# Designing a minibinder against a corrinoid adenosyltransferase

A protein surface that mixes hydrocarbon with charge makes competing demands on a binder. Burying the nonpolar groups is favorable, but a charged group stripped of water needs a polar partner in return. The site considered here, on a corrinoid adenosyltransferase from Mycoplasmatota, poses this problem to a helical minibinder of 79 residues.

Target sequence: MKKNPLKTALVGGETTKTDERINFFGTVDELSCFVMELTHHLKDDKTIQTLKTVVNTLSKIMGKVAGANVDFGESQVNEILALIEKEKAQTIPEKGFVTPGITLLGAKTHIVRAITRRAELAYAQVFAKYQGDELIFSYLNKLSSYFYYLALKFDQQN

Starting binder sequence: GLTAAEFQNMMEIAQMLVDLLKDGYLSPMIINPVKMILDSLQEEYGTLTPEEQRYFDRKKAEFEREVRRAERELRRAAQ

In silico complex, binder last:
């Protein structure tokens, strides 16, 4: 009888630490913490609520990867797409190369953007090994775009 | 209904998350995903075998104790 690595992977052993899903959970945990840290630097209640909704959606994504029945799908992808357009409309297109993160908020938001990119790459490993969800890919990809425009807005408005 | 494989997978992931929470490798941010797994399994409880139900009941009690312990430590640190 062959062992199923998932059925024998209990915490306290080496196999748990190398599970692609555990690495993804760790990256999303880190991302969620930095998003919450960013909210403490903001005064705009609408943006703070948006970021708290993002953290809640990230929790749902982790639950879905674990097999839980959660309310995540196209509606969250459409919501982040709308948020990208909203933030993009409040920015002026940059001509040529501009140093990113020239403000504290811009810099902190670019850190969150970069971690979002790492979370997307970590999910790629999960997707390659397990039956994955393309909507999770789409959400993480668009989330990094959202943080890009948010950071650009912060740099342009102070 | 959950298949036996789906039930086993969800229980294994919940166990891994709780153990990593206990060891400090993951922050308390993972408490909600653990609760989502337990809630999803509770919704399917009637479709589980009697043996799966007994296993789930025991592990749920264990996981809930560990979650409460983590929450108490957060409150204590805030004092």
């Amino acid at each position: 009888m062959k062992k199923n690595p998932l059925k024998t992977a209990l915490v306290g052993g080496e196999t748990t630490k190398t599970d692609e899903r555990i690495n993804f959970f760790g990256t999303v945990d880190e991302l969620s913490c930095f998003v919450m840290e960013l909210t403490h630097h903001l005064k705009d209640d609408k943006t703070i609520q948006t970021l708290k909704t993002v953290v809640n959606t990230l929790s749902k994504i982790m639950g879905k990867v674990a097999g839980a029945n959660v309310d995540f799908g196209e509606s969250q992808v459409n919501e982040i797409l709308a948020l990208i357009e909203k933030e993009k409309a409040q920015t002026i297109p940059e001509k040529g190369f501009v140093t990113p993160g020239i403000t504290l908020l811009g810099a902190k938001t670019h850190i969150v953007r970069a971690i979002t990119r790492r979370a997307e790459l970590a999910y790629a490993q999960v997707f390659a090994k397990y039956q994955g969800d393309e909507l999770i890919f789409s959400y993480l990809n668009k989330l990094s775009s959202y943080f890009y425009y948010l950071a650009l807005k912060f740099d342009q408005q102070n | 209904g959950l298949t036996a494989a789906e039930f086993q997978n969800m229980m294994e992931i919940a166990q891994m998350l709780v153990d990593l929470l206990k060891d400090g490798y993951l922050s308390p941010m993972i408490i909600n995903p653990v609760k989502m797994i337990l809630d999803s399994l509770q919704e399917e409880y009637g479709t589980l075998t009697p043996e799966e139900q007994r296993y789930f009941d025991r592990k749920k009690a264990e996981f809930e104790r560990e979650v409460r312990r983590a929450e108490r430590e957060l409150r204590r640190a805030a004092q």

All structures and binding effects described here are computed, and none is measured.

In the starting model, the binder's first helix lies along target R21, I22 and F25, the following loop meets target D29, and the second helix runs past target S59, M62 and A66. Each variant is compared with the template, the best design up to that point, and its mutations are carried forward only if it improves on that design.

## 1. I13V, D19S and L26Y

With I13V, D19S and L26Y, the binder likely ranks far below the template. In the starting design, I13 in the first helix rests against target R21, F25 and A66, binder D19 has no lasting contact, and loop residue L26 grazes target F25, G26 and D29. The variant cannot be placed reliably on the target. Valine may leave a gap, or tyrosine may crowd the loop, but the mutations cannot be judged separately.

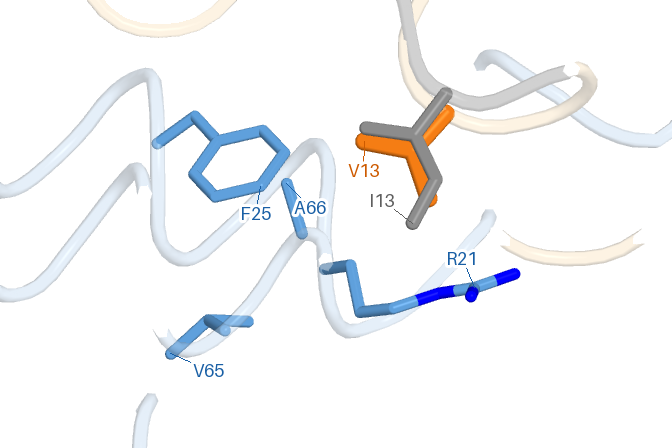
Binder mutation I13V beside target R21, F25, V65 and A66, with the old side chain in gray, the new one in orange and target residues in blue. These views use one predicted model apiece and draw its polar contacts as dashes; the description keeps to bonds found in a majority of the models.

## 2. I37F

The I37F mutation is predicted to decrease the binder's affinity sharply. I37, in the second helix, sits against target A66, whereas the phenylalanine variant has no dependable binding geometry. Both side chains are hydrophobic, so the likely difficulty is shape: a rigid ring may not fit so close to the target helix.

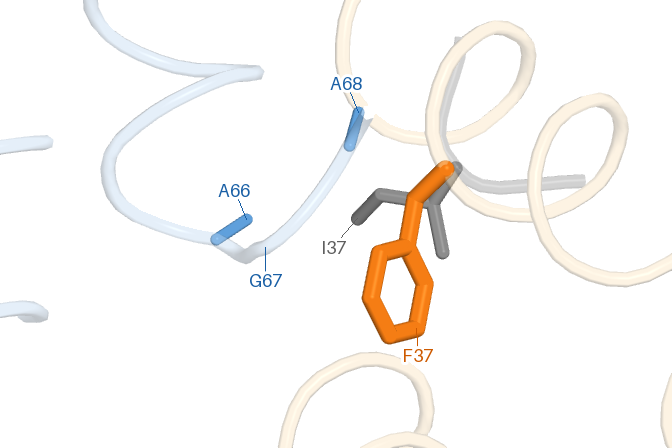
Binder mutation I37F beside target A66, G67 and A68.

## 3. D19R

With the template as the baseline, D19R leaves predicted affinity about level. Neither side chain makes a persistent contact from this first-helix position, which probably explains why reversing the charge matters so little.

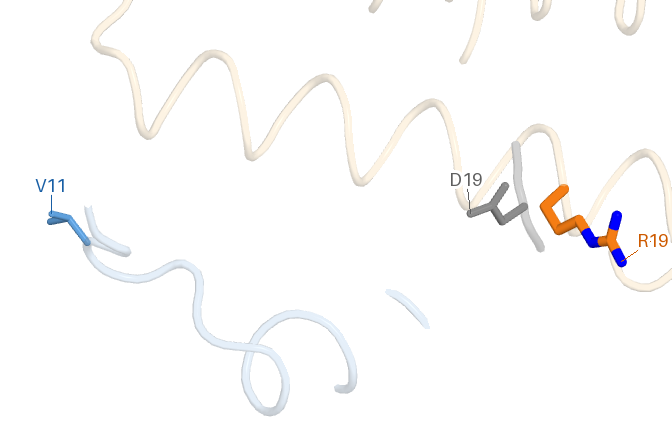
Binder mutation D19R near target V11.

## 4. N9Y, M10Y and P33Y

One would expect the variant carrying N9Y, M10Y and P33Y to bind far more weakly than the template. Originally, binder N9 hydrogen-bonds to target R21, M10 lies against target G67, and P33 meets target S59 and M62. No trustworthy complex emerges with the tyrosines. Their combined bulk may hold the helices away from the surface, although no single ring can be blamed.

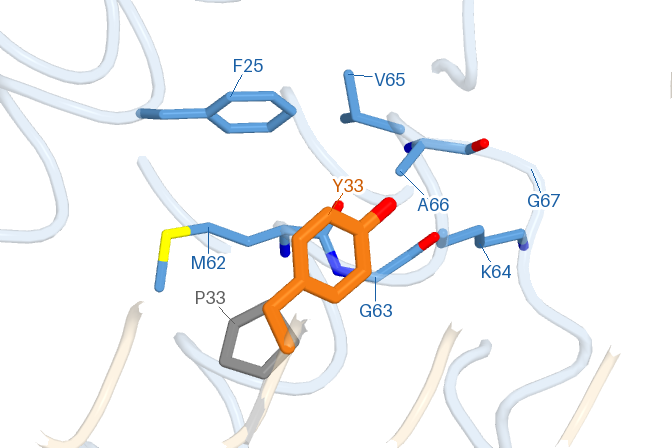
Binder mutation P33Y, with the variant laid onto the earlier design's pose, beside target F25 and the stretch from M62 to G67.

## 5. E43Q

With E43Q, the binder likely ranks above the template. This second-helix residue only brushes target N69, before and after losing its charge, so local contacts do not explain the gain. The binder does shift: L20 reaches target T16, Y25 hydrogen-bonds to target D29, and M29 trades target C33 and M36 for D29. Binder S27 loses its backbone hydrogen bond to that aspartate. This variant becomes the template.

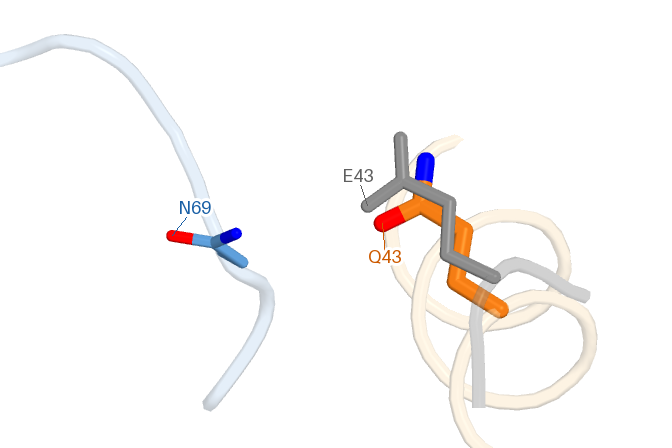
Binder mutation E43Q beside target N69.

## 6. F7Q, N9L and Y25S

Together, F7Q, N9L and Y25S increase the binder's predicted affinity. Q7 retains little of the phenylalanine's contact with target L6, L9 replaces a hydrogen bond to target R21 with nonpolar contact, and S25 gives up the hydrogen bond to target D29.

These local losses hardly account for an improvement, but the binder moves again. Q8 now hydrogen-bonds to the backbone of target K7, and L26 meets target D29, while L20 draws away from target T16 and I22. All three mutations enter the template, with their individual contributions unresolved.

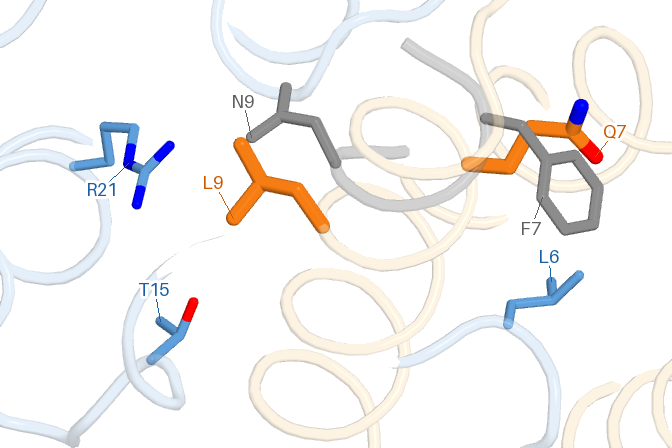
Binder mutations N9L and F7Q near target L6, T15 and R21.

## 7. P33S

Against the template, P33S lowers predicted affinity. The second-helix proline contacts target M62; serine instead hydrogen-bonds to the backbone of target S59, and binder I30 takes up contact with M62. The new bond apparently fails to compensate for removing hydrocarbon beside the methionine, perhaps because a hydroxyl is already well satisfied in water.

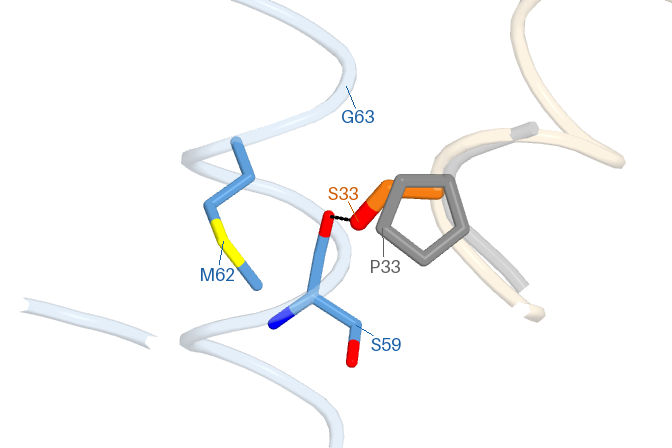
Binder mutation P33S beside target S59, M62 and G63.

## 8. S25Y, M29R and P33L

The variant combining S25Y, M29R and P33L would be expected to bind more tightly than the template. The restored Y25 recovers its hydrogen bond to target D29. Binder R29 keeps the methionine's contact with target S32 and exchanges target C33 and M36 for a salt bridge to D29. L33 extends beyond the proline's reach to touch target F25 as well as M62.

Nearby, binder N32 gains a hydrogen bond to target S59, while S27 loses a backbone bond to target D29. Each mutation plausibly suits its surroundings, but the credit belongs to the set, which is carried forward.

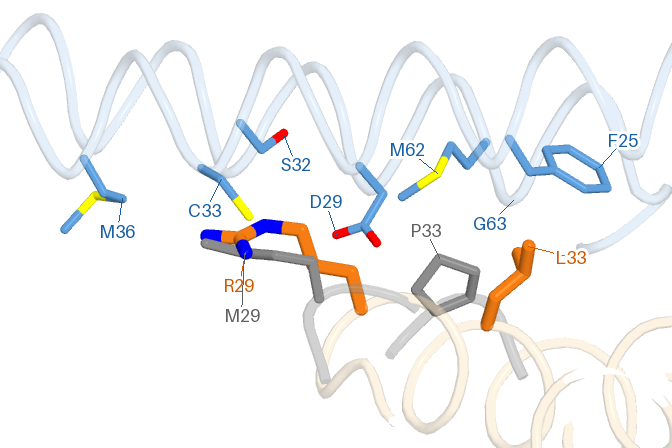
Binder mutations M29R and P33L among target F25, D29, S32, C33, M36 and M62.

## 9. M10Y, S40W and Y55L

With M10Y, S40W and Y55L, the binder likely falls far below the template. Y10 adds target A66 to the existing contact with G67. W40 touches target A68 and N69 but sacrifices the serine's hydrogen bond to the N69 backbone. In the third helix, L55 loses the tyrosine's contact with target L6, and elsewhere the bond from binder N32 to target S59 disappears. The lost hydrogen bonds may outweigh the added aromatic surface.

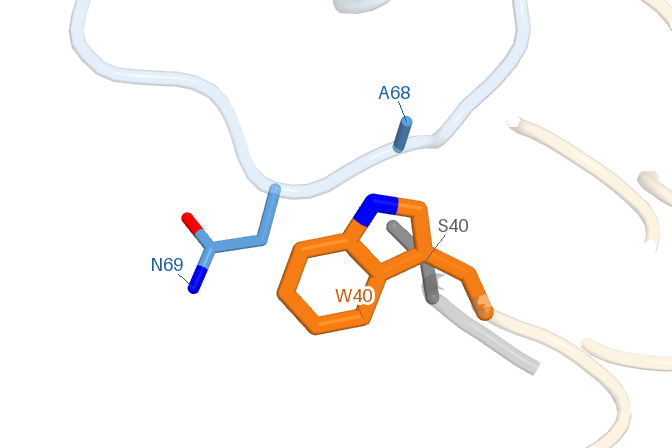
Binder mutation S40W beside target A68 and N69.

## 10. E12N

The E12N mutation does not appreciably alter predicted affinity. Although E12 touches target K7 in the starting design, it has no stable partner in the present template. Asparagine finds none either, so the charge appears dispensable.

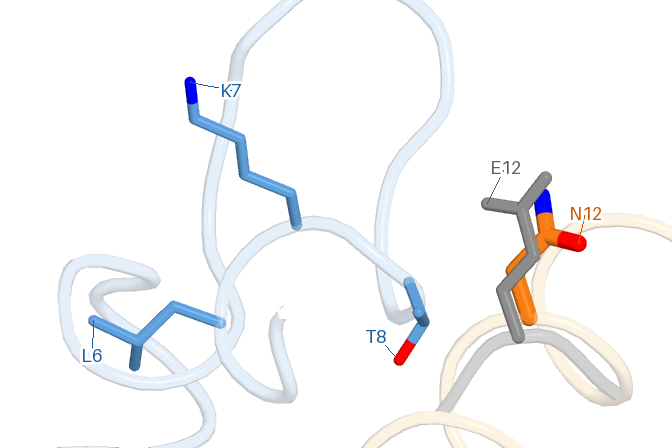
Binder mutation E12N near target L6, K7 and T8.

## 11. E12D, L20M and S27T

Relative to the template, E12D, L20M and S27T lower predicted affinity substantially. Binder position 12 remains unengaged, and M20 contacts target I22 more fully than leucine does. In the loop, however, T27 loses the serine's hydrogen bond to target D29, possibly because its extra methyl group restricts the hydroxyl's orientation. Binder Y25 gains a bond to the backbone of target G26, but M16 leaves target T16 and N32 releases target S59. The loop mutation is a reasonable suspect, though untested alone.

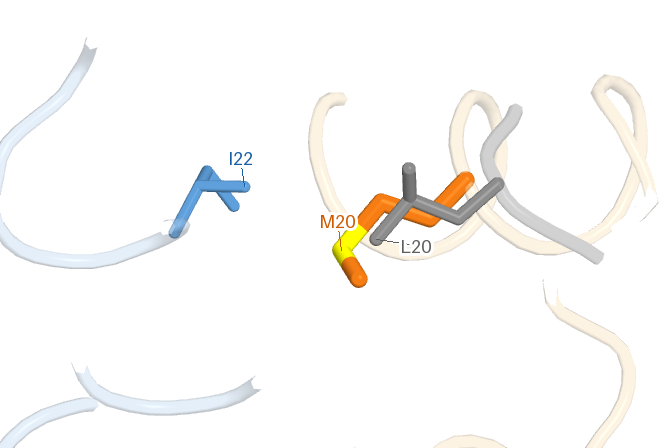
Binder mutation L20M beside target I22.

## 12. Q8N, L9F and R29G

One would expect the Q8N, L9F and R29G variant to bind more weakly than the template. The shorter N8 loses the hydrogen bond to the backbone of target K7. F9 lies against target R21 and A66, where leucine only skims R21. G29 forfeits the salt bridge to target D29 and the contact with S32. Losing that charge pair may be the main cost, and glycine could also loosen the second helix.

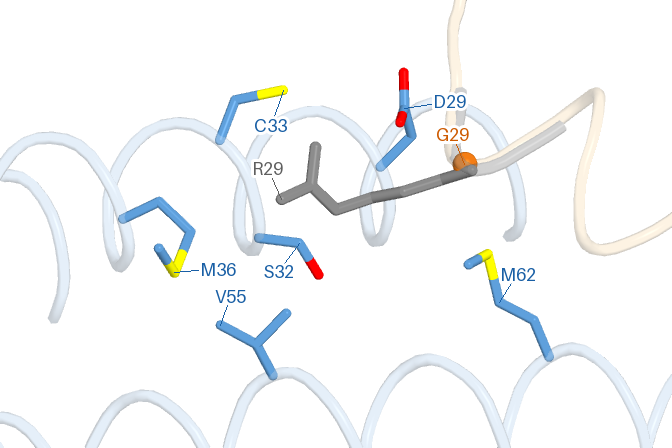
Binder mutation R29G near target D29, S32, C33, M36 and M62.

## 13. L2N, E12W and Y55N

With L2N, E12W and Y55N, the binder likely ranks below the template. N2 loses a marginal contact with target G67, N55 loses the tyrosine's contact with target L6, and W12 finds no consistent partner. The variant thus gives up peripheral contacts while adding a large ring that buries nothing against the target, which may explain the decline.

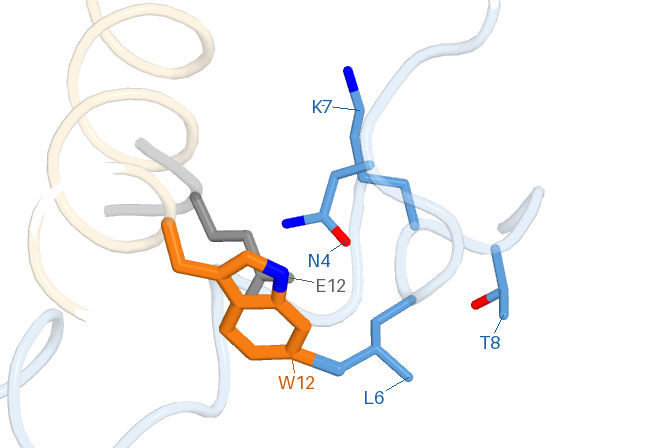
Binder mutation E12W near target N4, L6, K7 and T8.

## 14. L9S

On its own, L9S increases the binder's predicted affinity. Leucine makes only glancing contact with target R21, whereas serine hydrogen-bonds to it, as the original asparagine does. A small hydrogen-bond acceptor seems to suit the guanidinium group better than a loosely placed hydrocarbon. This also suggests that leucine is not the source of the gain in variant 6. S9 joins the template.

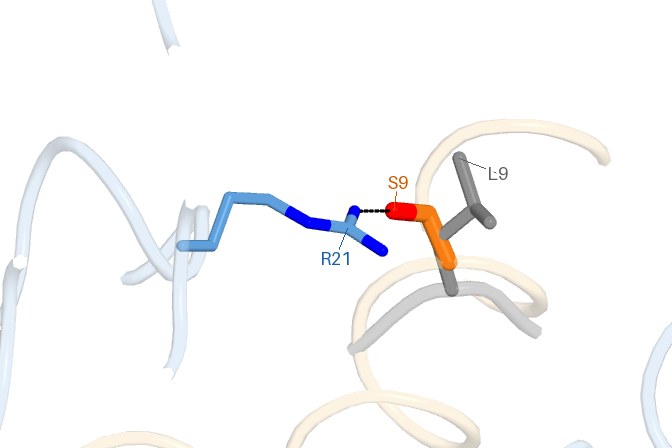
Binder mutation L9S beside target R21.

## 15. T3S

Taking the new template as the baseline, T3S keeps predicted affinity about the same. Neither residue engages the target from the binder's N-terminal loop, so removing a methyl group has little to disturb.

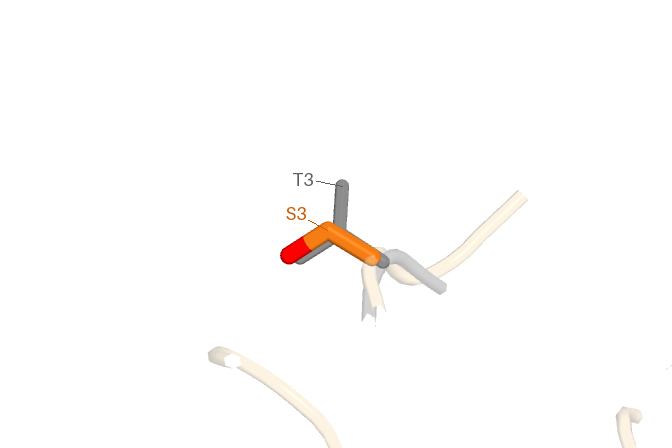
Binder mutation T3S, with no target residue close enough to be drawn.

## 16. T3S, Q8R and Y55E

The variant with T3S, Q8R and Y55E would be expected to bind about as tightly as the template. None of these positions holds a contact before or after mutation. Binder Q8 and Y55 no longer engage target L6 and K7 in this template, which may be why both now tolerate a charge.

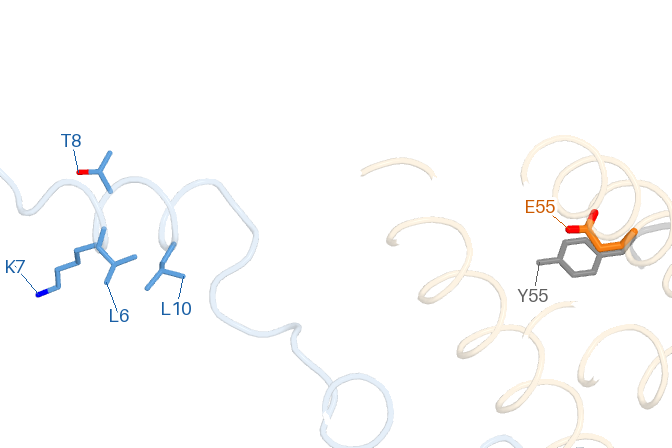
Binder mutation Y55E near target L6, K7, T8 and L10.

## 17. A4E, M11L and I37Y

With A4E, M11L and I37Y, the binder likely ranks far below the template. A4 and M11 in the first helix have no regular target partners, while I37 still rests against target A66. The variant yields no credible bound arrangement. Given variant 2, an aromatic ring at position 37 is the likeliest cause, although the other mutations may contribute.

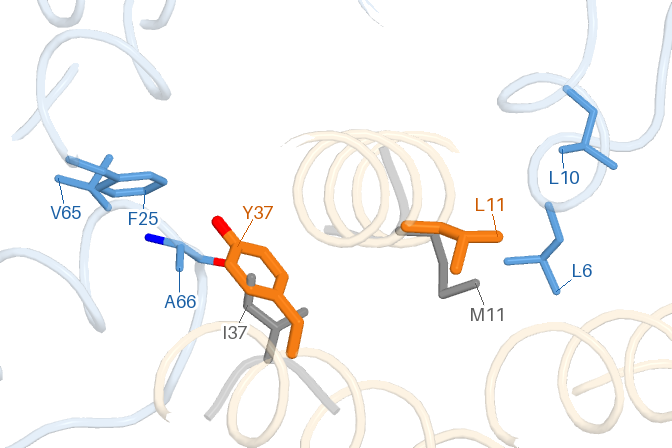
Binder mutations I37Y and M11L near target L6, L10, F25, V65 and A66.

## 18. Q8R

The Q8R mutation leaves the binder's predicted affinity essentially unaltered. Neither glutamine nor arginine settles against the target, in agreement with variant 16, and the template is retained.

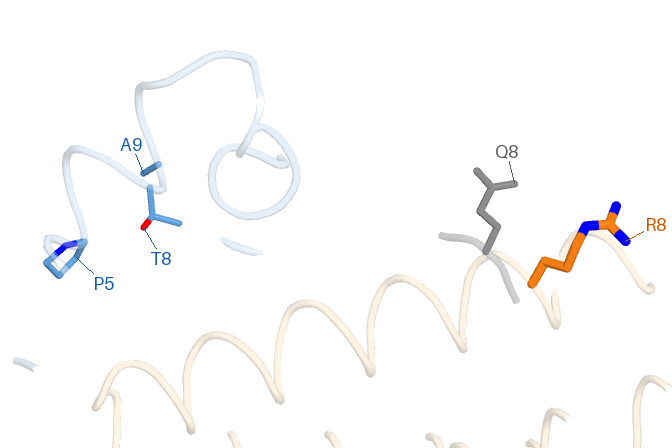
Binder mutation Q8R near target P5, T8 and A9.

## The resulting design and the requirements of the site

The best design is variant 14, which differs from the start by F7Q, N9S, M29R, P33L and E43Q. It is predicted to bind far better than the starting design, and its interface is modelled with confidence.

Final binder sequence: GLTAAEQQSMMEIAQMLVDLLKDGYLSPRIINLVKMILDSLQQEYGTLTPEEQRYFDRKKAEFEREVRRAERELRRAAQ

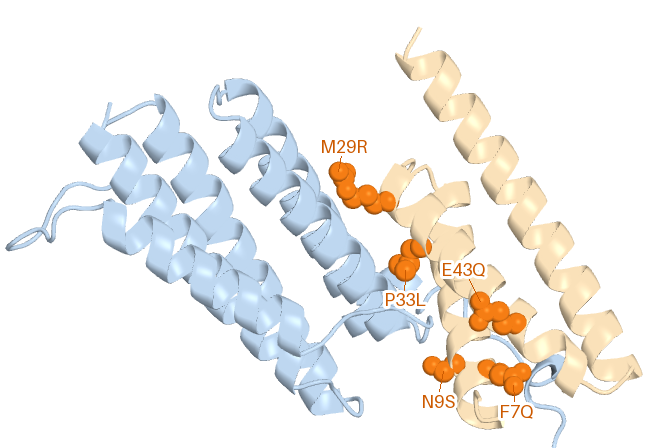
The final complex, with the target in pale blue, the binder in pale orange and the side chains that differ from the start as orange spheres.

The predictions favor an aliphatic center bordered by specific polar partners. Binder I13, L17 and L33 cover target F25, with L33 also reaching M62, while M16, L17 and L20 meet target I22. Binder M10, M36 and I37 lie against target G67, G63 and A66, where small residues bring the target backbone close.

Around this center, the favored design gives target D29 hydrogen bonds from Y25 and S27 and a salt bridge from R29. Binder S9 pairs with target R21, D23 with target K17, and S40 with the backbone of target N69. Among these polar partners, only S9 is supported by a single mutation. Glutamine is also preferred to glutamate at binder position 43, for reasons the contacts leave unclear.

The predictions argue most clearly against an aromatic ring at binder position 37 and against serine at 33. Combined mutations also counsel caution over added bulk at 10 and 40 and over removing the partners of target D29, although variant 6 tolerates the loss of Y25. The tested polar substitutions at binder positions 3, 8, 12 and 19 have little predicted effect when made singly at a position that is out of contact with the target.